# Editing an antibody Fv against the Cwf23 J domain

The target was the J domain of the pre-mRNA-splicing factor Cwf23 from Schizosaccharomyces pombe.

Target sequence: DYYELLGINEDAQDQEIHRAWRKTSLKYHPDKNPNDPKAAEKFHMLQLAYNALIDVQLRKAYDSER

Starting Fv, numbered sequentially along each chain: VH: QVQLQESGPGLVKPSQTLSLTCSFSGFSVTSEDTEEGWIRQPSGKGLEWLAHIFWDDGTSYNPSLKSRLTISKDTSKNQVSLKITSVTAADTAVYFCAHTDLVLLGTDYWGQGTLVTVSS VL: DIQMTQSTSSLSASVGDRVTITCRASQSVYRFLNWYQQKPGKAVKLLIYYASSLQSGVPSRFSGSGSGTDYTLTISSLQQEDFATYFCQQDNGLSYTFGQGTKLEIK

Folding the sequences together gives this model.
């Protein structure tokens, strides 16, 4: 669940989503976690969550299928 | 209340390392959900973001300059520093430091800038 | 890497004019787009954040709009103190990119 990954509510506004992405991505950023495939996987998952929730059309599709 | 003061060498010779320091007062560089960063502006040109460092020591760099940049924080002095290695004339610019609150959007402070000239 | 383009580098206008400055991103920045004002001898000043939110203390004649890749800063009735250079800046959460700037000059 993308909302759980970013640690935000399902009614989060775009600015909350952006802030959560910045905070969570710091933990798993490749510069801080070189050669760590688990961190790289988590960073990728957070990026997918952000990209899906920050775009109005993609979020609408995601919320419909949940 | 919040004050930012850049300090730099003024003049640096080509191939040397440029070191800049920003001193902050009115808040701590460890304040949660804040960042400090560096922006430069060559004479008559635009603004170029260089790097920022977060309250938890996370860093981010301009990708085109990343191999030459190091940003660091000295919490005991409440300072943030930037190093740029192997400088050329293209690094001649006014260098600004800035402080941003990442939760209270629209809270943004810049220093007045310090000129650094790279010349033989 | 997101590039920000301000296609007009210099713009001449008179006091009282309505002025529009444009900024285009190489990909969507989802309204995480700021506008800054720079005058000689003064600190760089944030005017607009999140595409359209007015910074505290900024006159209401300034406004921002746009979405996706295309954003604008508008000054509804230009004042003498508004002659400055204006920069757009994107924030993708990891890095910042500035446009090249638009210098607004007296006609």
């Amino acid at each position: 669940d993308y909302y759980e990954l970013l640690g935000i509510n399902e009614d989060a506004q775009d600015q909350e989503i952006h802030r959560a992405w910045r905070k969570t991505s710091l933990k798993y950023h490749p510069d801080k976690n070189p050669n760590d495939p688990k961190a790289a996987e988590k960073f990728h998952m957070l990026q997918l969550a952000y990209n899906a929730l920050i775009d109005v059309q993609l979020r609408k599709a995601y919320d419909s299928e949940r | 209340q919040v004050q930012l003061q850049e300090s730099g060498p003024g003049l640096v010779k080509p191939s040397q390392t440029l070191s800049l320091t920003c001193s902050f007062s009115g808040f701590s560089v460890t304040s949660e959900d804040t960042e400090e960063g560096w922006i430069r502006q060559p004479s008559g040109k635009g603004l170029e973001w260089l790097a920022h460092i977060f309250w938890d020591d996370g860093t981010s760099y301009n990708p085109s300059l990343k191999s030459r940049l190091t940003i660091s924080k000295d919490t005991s002095k409440n300072q943030v520093s930037l190093k740029i290695t192997s400088v050329t004339a293209a690094d001649t610019a006014v260098y600004f430091c800035a402080h941003t609150d990442l939760v209270l959007l629209g809270t943004d402070y810049w220093g007045q800038g310090t000129l650094v000239t790279v010349s033989s | 890497d997101i590039q920000m383009t301000q296609s007009t580098s210099s713009l001449s206008a008179s006091v009282g004019d309505r002025v529009t400055i444009t900024c285009r991103a190489s990909q969507s920045v989802y309204r995480f787009l700021n506008w800054y004002q720079q005058k000689p001898g003064k600190a760089v000043k944030l005017l607009i954040y999140y595409a359209s939110s007015l910074q505290s203390g900024v006159p209401s004649r300034f406004s921002g709009s746009g979405s996706g890749t295309d954003y604008t800063l508008t000054i509804s009735s230009l004042q003498q103190e508004d002659f400055a250079t204006y920069f757009c800046q994107q924030d993708n959460g990891l890095s910042y990119t500035f446009g090249q700037g638009t210098k607004l000059e007296i006609k």

All structures and binding effects described here were predicted by computation, and none was measured.

## The heavy-chain loops and light CDR3

The first mutant was heavy Gly58→Tyr, at a CDR-H2 glycine that just grazed target Lys32. Computed binding went down sharply. The mutant could not be placed reliably on the target, so there were no contacts to explain the loss.

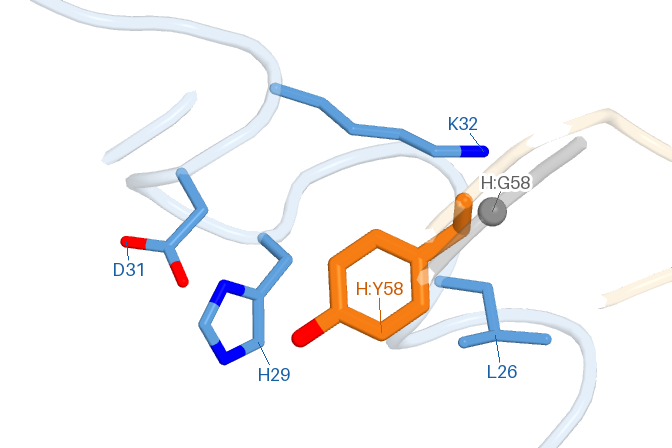
Heavy Gly58→Tyr near target Leu26, His29, Asp31 and Lys32, with the old residue in gray, the new one in orange and target residues in blue. Throughout, dashed lines are the polar contacts of just the one model drawn; only those that persist from model to model count as bonds in the text.

Light Leu94→Asp replaced a CDR-L3 leucine that rested against target Trp21. The predicted effect was strongly negative. No trustworthy binding mode emerged, but a carboxylate, being costly to strip of water, was probably a poor partner for the indole ring.

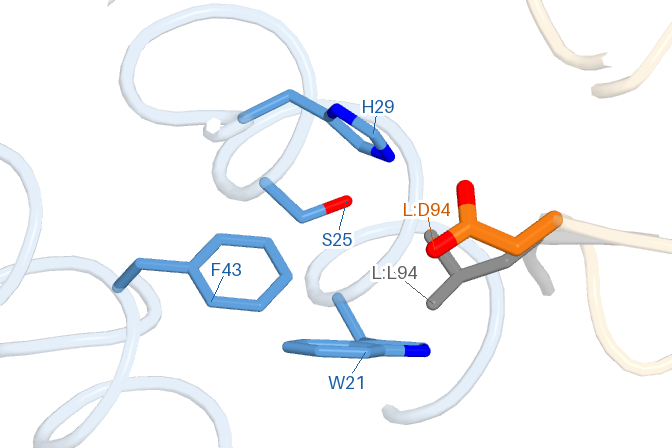
Light Leu94→Asp, laid onto the baseline pose, with target Trp21, Ser25, His29 and Phe43.

In heavy Asp33→Ser + Glu35→Trp + Asp56→Ile, the first two edits removed CDR-H1 salt bridges to target Lys23 and Arg22, respectively, and the third changed a CDR-H2 residue that brushed target Leu26. The combination was expected to hurt binding. Heavy Trp35 lay against target Arg22 and heavy Ile56 against target Leu26, while heavy Ser33 found no lasting partner. Heavy Trp55 also left target Lys23, and light Gly93 lost its backbone hydrogen bond to target His18. The new packing may not have repaid the lost polar contacts, though no single edit could be blamed.

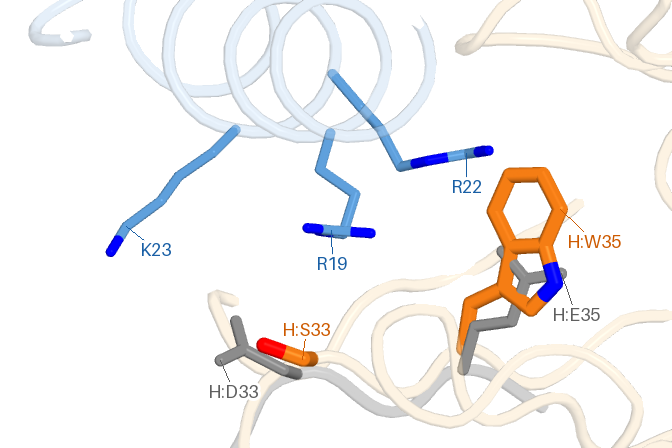
Heavy Glu35→Trp + Asp33→Ser with target Arg19, Arg22 and Lys23.

## The light-chain tyrosines and heavy CDR2

Next came heavy His52→Tyr + light Tyr50→Leu + light Gly93→Ala. The CDR-H2 histidine had grazed target Arg22, the CDR-L2 tyrosine had hydrogen-bonded to target Asp14 and leaned on target Gln15, and the glycine had made its backbone bond to target His18. Together the edits were predicted to diminish binding. Neither the new tyrosine nor the leucine held a contact, and the alanine only skimmed target Trp21 and Arg22. Light Leu94 gained target Leu26, but light Phe32, Asp91 and Asn92 lost contacts with target Asp14, Arg22 and Trp21, respectively, suggesting a wider loosening of the light chain's grip.

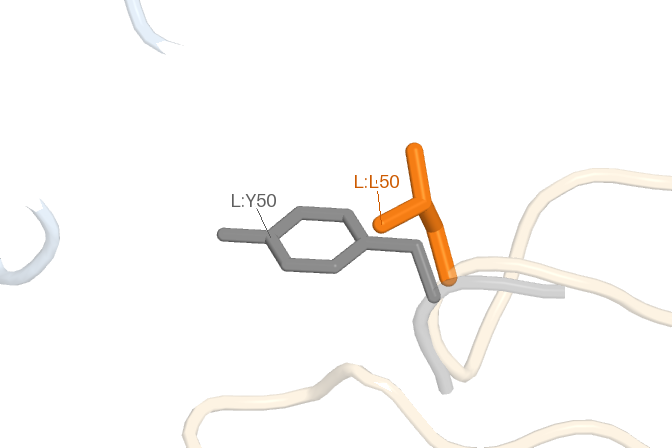
Light Tyr50→Leu, with the old binder laid onto the new pose.

Light Tyr30→Ser took away a CDR-L1 ring that covered target Ile54 and Asp55. This was expected to reduce affinity. Serine scarcely reached target Ile54 and was presumably too small to cover that patch.

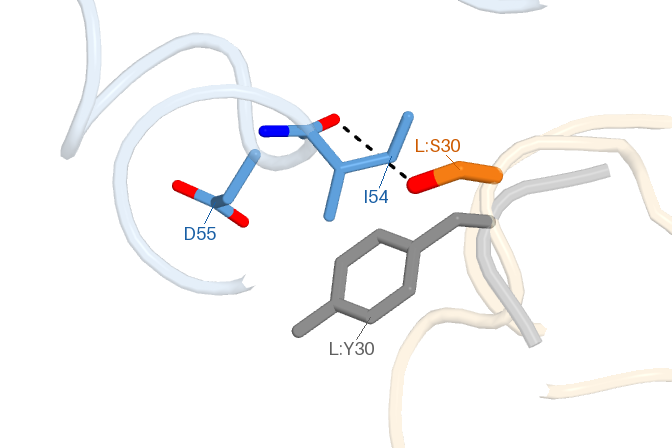
Light Tyr30→Ser beside target Ile54 and Asp55.

Heavy Trp55→Val shrank a CDR-H2 side chain that lay against target Lys23. Computed binding went up, and this mutant became the baseline. Valine made no persistent contact itself, but heavy Phe54 now met target Lys23, and heavy Tyr61 gained packing and a backbone hydrogen bond with target Asp31. Removing the bulky indole may have let the loop settle more comfortably.

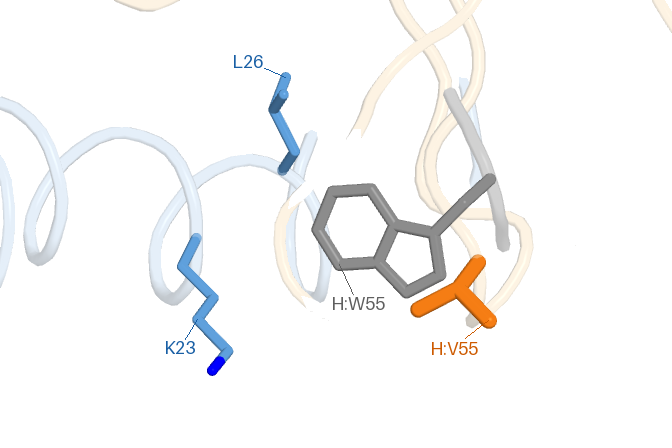
Heavy Trp55→Val with target Lys23 and Leu26.

Light Tyr50→His changed the ring that, in this baseline, sat against target Gln15. The predicted effect was negative. The pose shifted, with the histidine packing against target Tyr50 and hydrogen-bonding to target Asn51. Heavy Leu105 picked up target Asp14 and His18, and light Tyr30 met target His44, but the contacts just gained by heavy Phe54 and Tyr61 disappeared. The replaced tyrosine may have helped to orient the Fv.

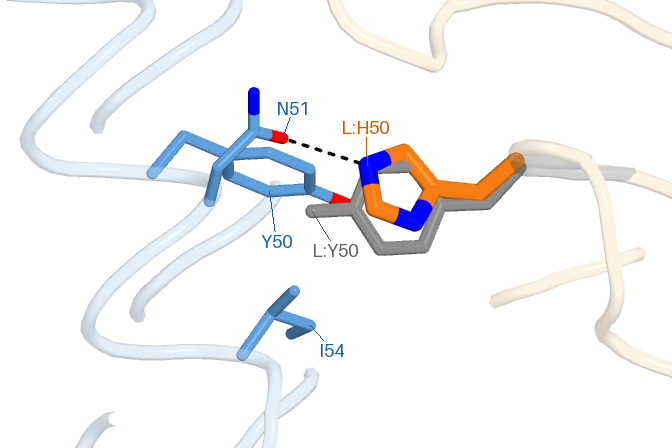
Light Tyr50→His near target Tyr50, Asn51 and Ile54, with the old binder laid onto the new pose.

Heavy Ser60→Leu altered a CDR-H2 serine in contact with target His29. The edit was expected to enhance affinity and was carried forward. Leucine settled against target Leu26, a hydrophobic pairing that apparently outweighed the loss of the heavy Phe54 contact with target Lys23 and the heavy Tyr61 contacts with target Asp31.

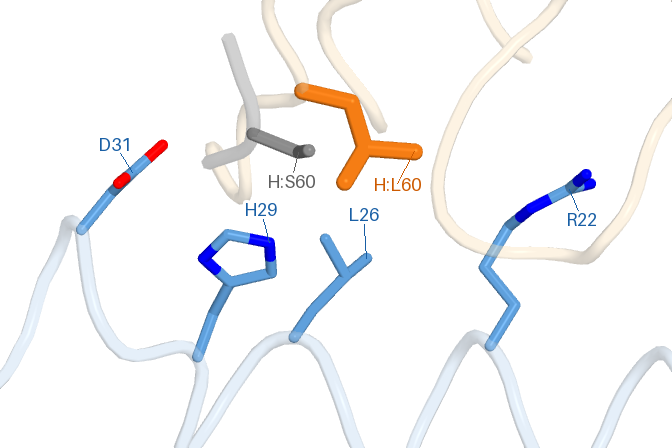
Heavy Ser60→Leu among target Arg22, Leu26, His29 and Asp31.

## Along the target helix from His18 to Lys27

Light Asn92→Ala trimmed a CDR-L3 residue that made a backbone hydrogen bond to target Trp21. Computed binding went down. Alanine made a backbone bond to target Tyr50 instead, light Gly93 switched its bond from target His18 to Arg22, and light Asp91 lost its salt bridge to that arginine. New packing of heavy Leu60 against target His29 and heavy Val103 against target Arg19 seemingly did not offset the rearrangement.

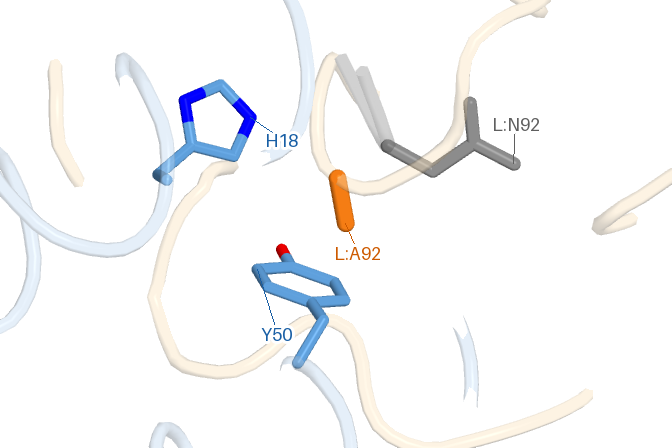
Light Asn92→Ala with target His18 and Tyr50.

Heavy Gly58→Tyr + heavy Val103→Lys + light Asp91→Val spanned three loops. The glycine had brushed target Leu26, the CDR-H3 valine had no stable partner, and the aspartate had a salt bridge to target Arg22 and a backbone hydrogen bond to target His18. This mutant was predicted to boost binding and became the baseline.

Heavy Tyr58 lay across target Leu26, Lys27 and Lys32, heavy Lys103 grazed target Gln15 and Arg19, and light Val91 kept the backbone bond. Heavy His52 gained a hydrogen bond to target Arg22. Light Asn92 hydrogen-bonded to target Tyr50 and took over from light Gly93 in making a backbone bond to target His18. Heavy Gly58→Tyr alone had been predicted to hurt the starting design badly, so any benefit from its ring probably depended on the accompanying edits or the earlier CDR-H2 changes.

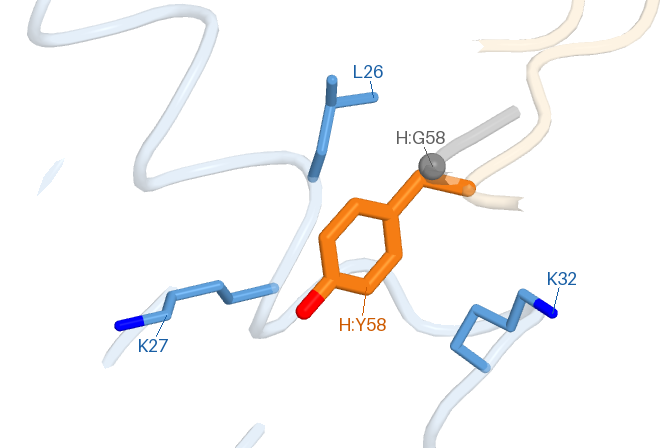
Heavy Gly58→Tyr with target Leu26, Lys27 and Lys32.

Light Asn92→Ala was then tried on this baseline, where the asparagine bonded to target His18 and Tyr50. Once more it was expected to hurt binding. Alanine made backbone hydrogen bonds to both residues, and heavy Leu105 gained target His18, so the contacts did not readily explain the drop. The asparagine's amide may have helped shape the loop in both backgrounds.

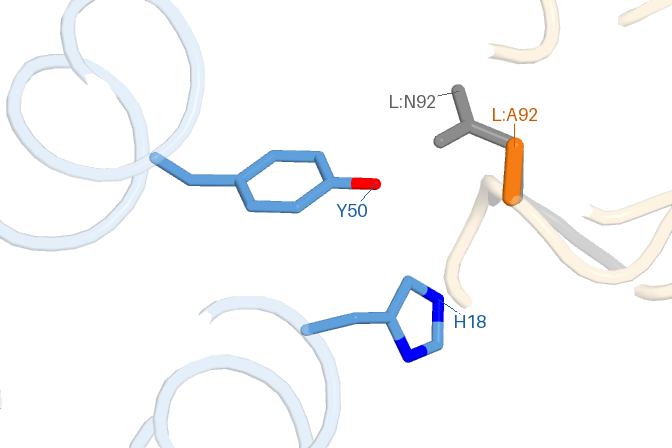
Light Asn92→Ala beside target His18 and Tyr50.

## The rim and the patches at target Trp21 and Ile54

Heavy Val29→Leu enlarged a CDR-H1 residue with no sustained target contact. Computed binding was essentially unchanged, and the baseline stood. Leucine did not engage the target either, which was the likely reason.

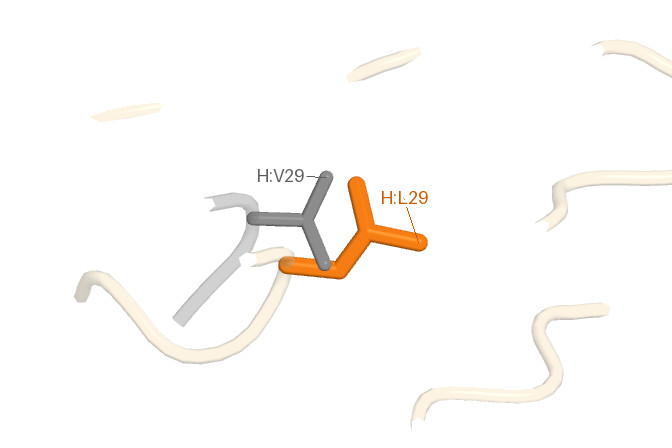
Close-up of heavy Val29→Leu.

Light Gly93→Arg put a long, charged side chain where glycine had skimmed target Trp21. The predicted effect was neutral, and the edit was not kept. Arginine made only glancing contacts with target Trp21, Gln47 and Asn51, probably too slight to matter. Target Arg22 meanwhile traded its hydrogen bond with heavy His52 for packing with heavy Leu105.

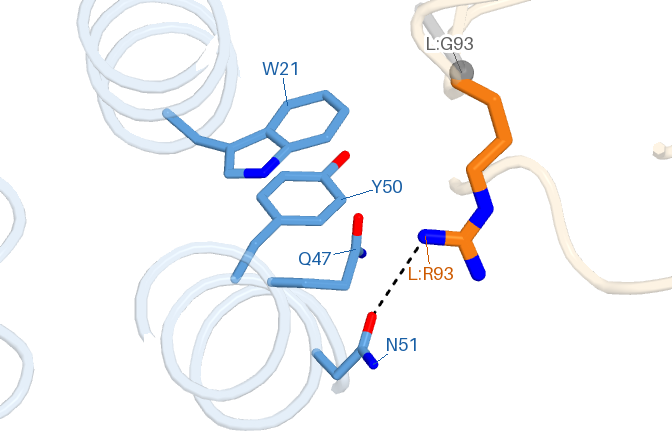
Light Gly93→Arg near target Trp21, Gln47, Tyr50 and Asn51.

Light Leu94→Pro replaced a leucine now nestled against target Trp21, Arg22 and Phe43. It was expected to reduce affinity greatly. Proline lost target Phe43 and hardly reached the other two. It may also have strained the loop, but together with the aspartate mutant it pointed to a need for a sizeable hydrophobic side chain.

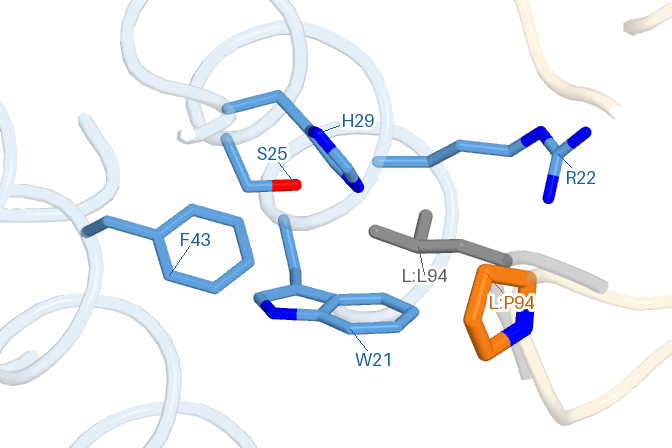
Light Leu94→Pro with target Trp21, Arg22, Ser25, His29 and Phe43.

Light Tyr30→Leu exchanged the ring over target Ile54 and Asp55 for a branched aliphatic group. Computed binding went down steeply. Leucine kept target Ile54 but not Asp55. Since serine had also lost ground, the patch seemed to prefer tyrosine's reach and flat face to either a small hydroxyl-bearing residue or hydrophobicity alone.

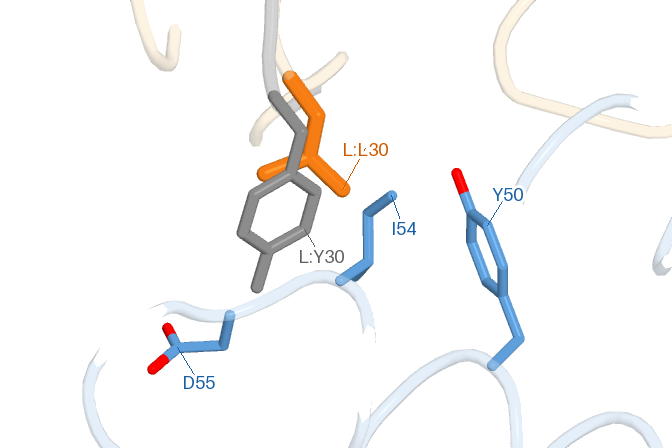
Light Tyr30→Leu with target Tyr50, Ile54 and Asp55.

Heavy Asp57→Glu lengthened a CDR-H2 residue that made a backbone hydrogen bond to target Lys32. Predicted affinity held about level, and the aspartate stayed. Glutamate kept no regular contact, suggesting that the bond had contributed little.

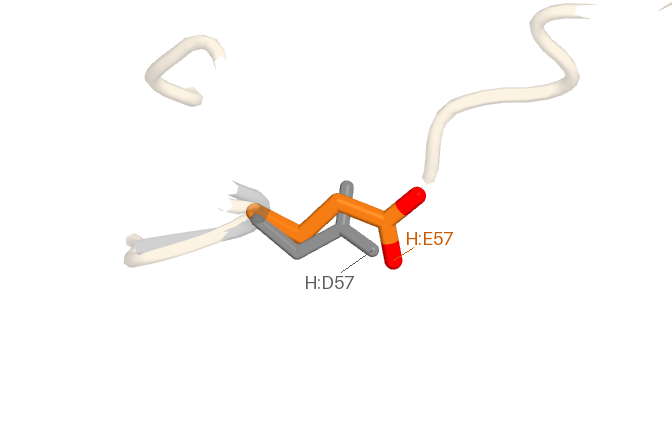
Close-up of heavy Asp57→Glu.

## The whole interface

The best design carried heavy Trp55→Val + Gly58→Tyr + Ser60→Leu + Val103→Lys, together with light Asp91→Val. Its predicted binding was far better than that of the start, and its interface was modelled with confidence.

Final Fv: VH: QVQLQESGPGLVKPSQTLSLTCSFSGFSVTSEDTEEGWIRQPSGKGLEWLAHIFVDDYTLYNPSLKSRLTISKDTSKNQVSLKITSVTAADTAVYFCAHTDLKLLGTDYWGQGTLVTVSS VL: DIQMTQSTSSLSASVGDRVTITCRASQSVYRFLNWYQQKPGKAVKLLIYYASSLQSGVPSRFSGSGSGTDYTLTISSLQQEDFATYFCQQVNGLSYTFGQGTKLEIK

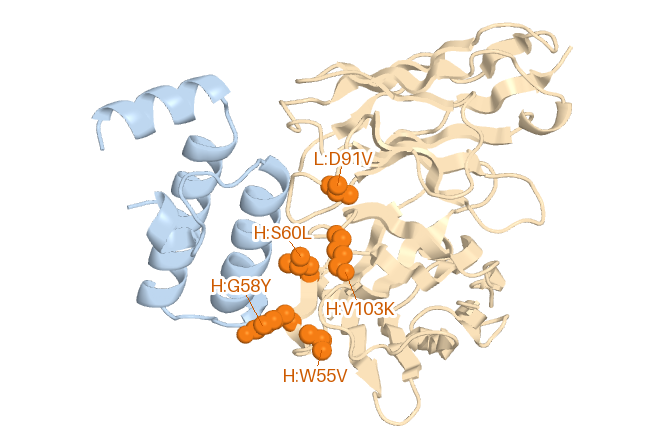
The final complex, with the target in pale blue, the binder in pale orange and side chains that differ from the start as orange spheres.

On the light chain, the predictions favored tyrosine at position 30 over target Ile54 and Asp55, and leucine at 94 against target Trp21, Arg22 and Phe43. They also favored light Tyr50 beside target Gln15 and light Asn92 bonded to target His18 and Tyr50. Light Phe32, never varied, covered target Asp14, Gln15, His18 and Ile54.

On the heavy chain, they favored hydrophobic packing around target Leu26, supplied by heavy Phe54, Leu60 and, in the final background, Tyr58, with valine rather than tryptophan at heavy position 55. Target Arg22 retained polar partners in heavy Glu35, heavy His52 and light Tyr96, while heavy framework Lys66 paired with target Asp31.

The predictions argued against replacing the light-chain tyrosines at 30 and 50 with smaller residues, putting aspartate or proline at light position 94, or trimming light Asn92 to alanine. They also disfavored the combination that removed both CDR-H1 salt bridges, and heavy Tyr58 placed alone in the starting loop.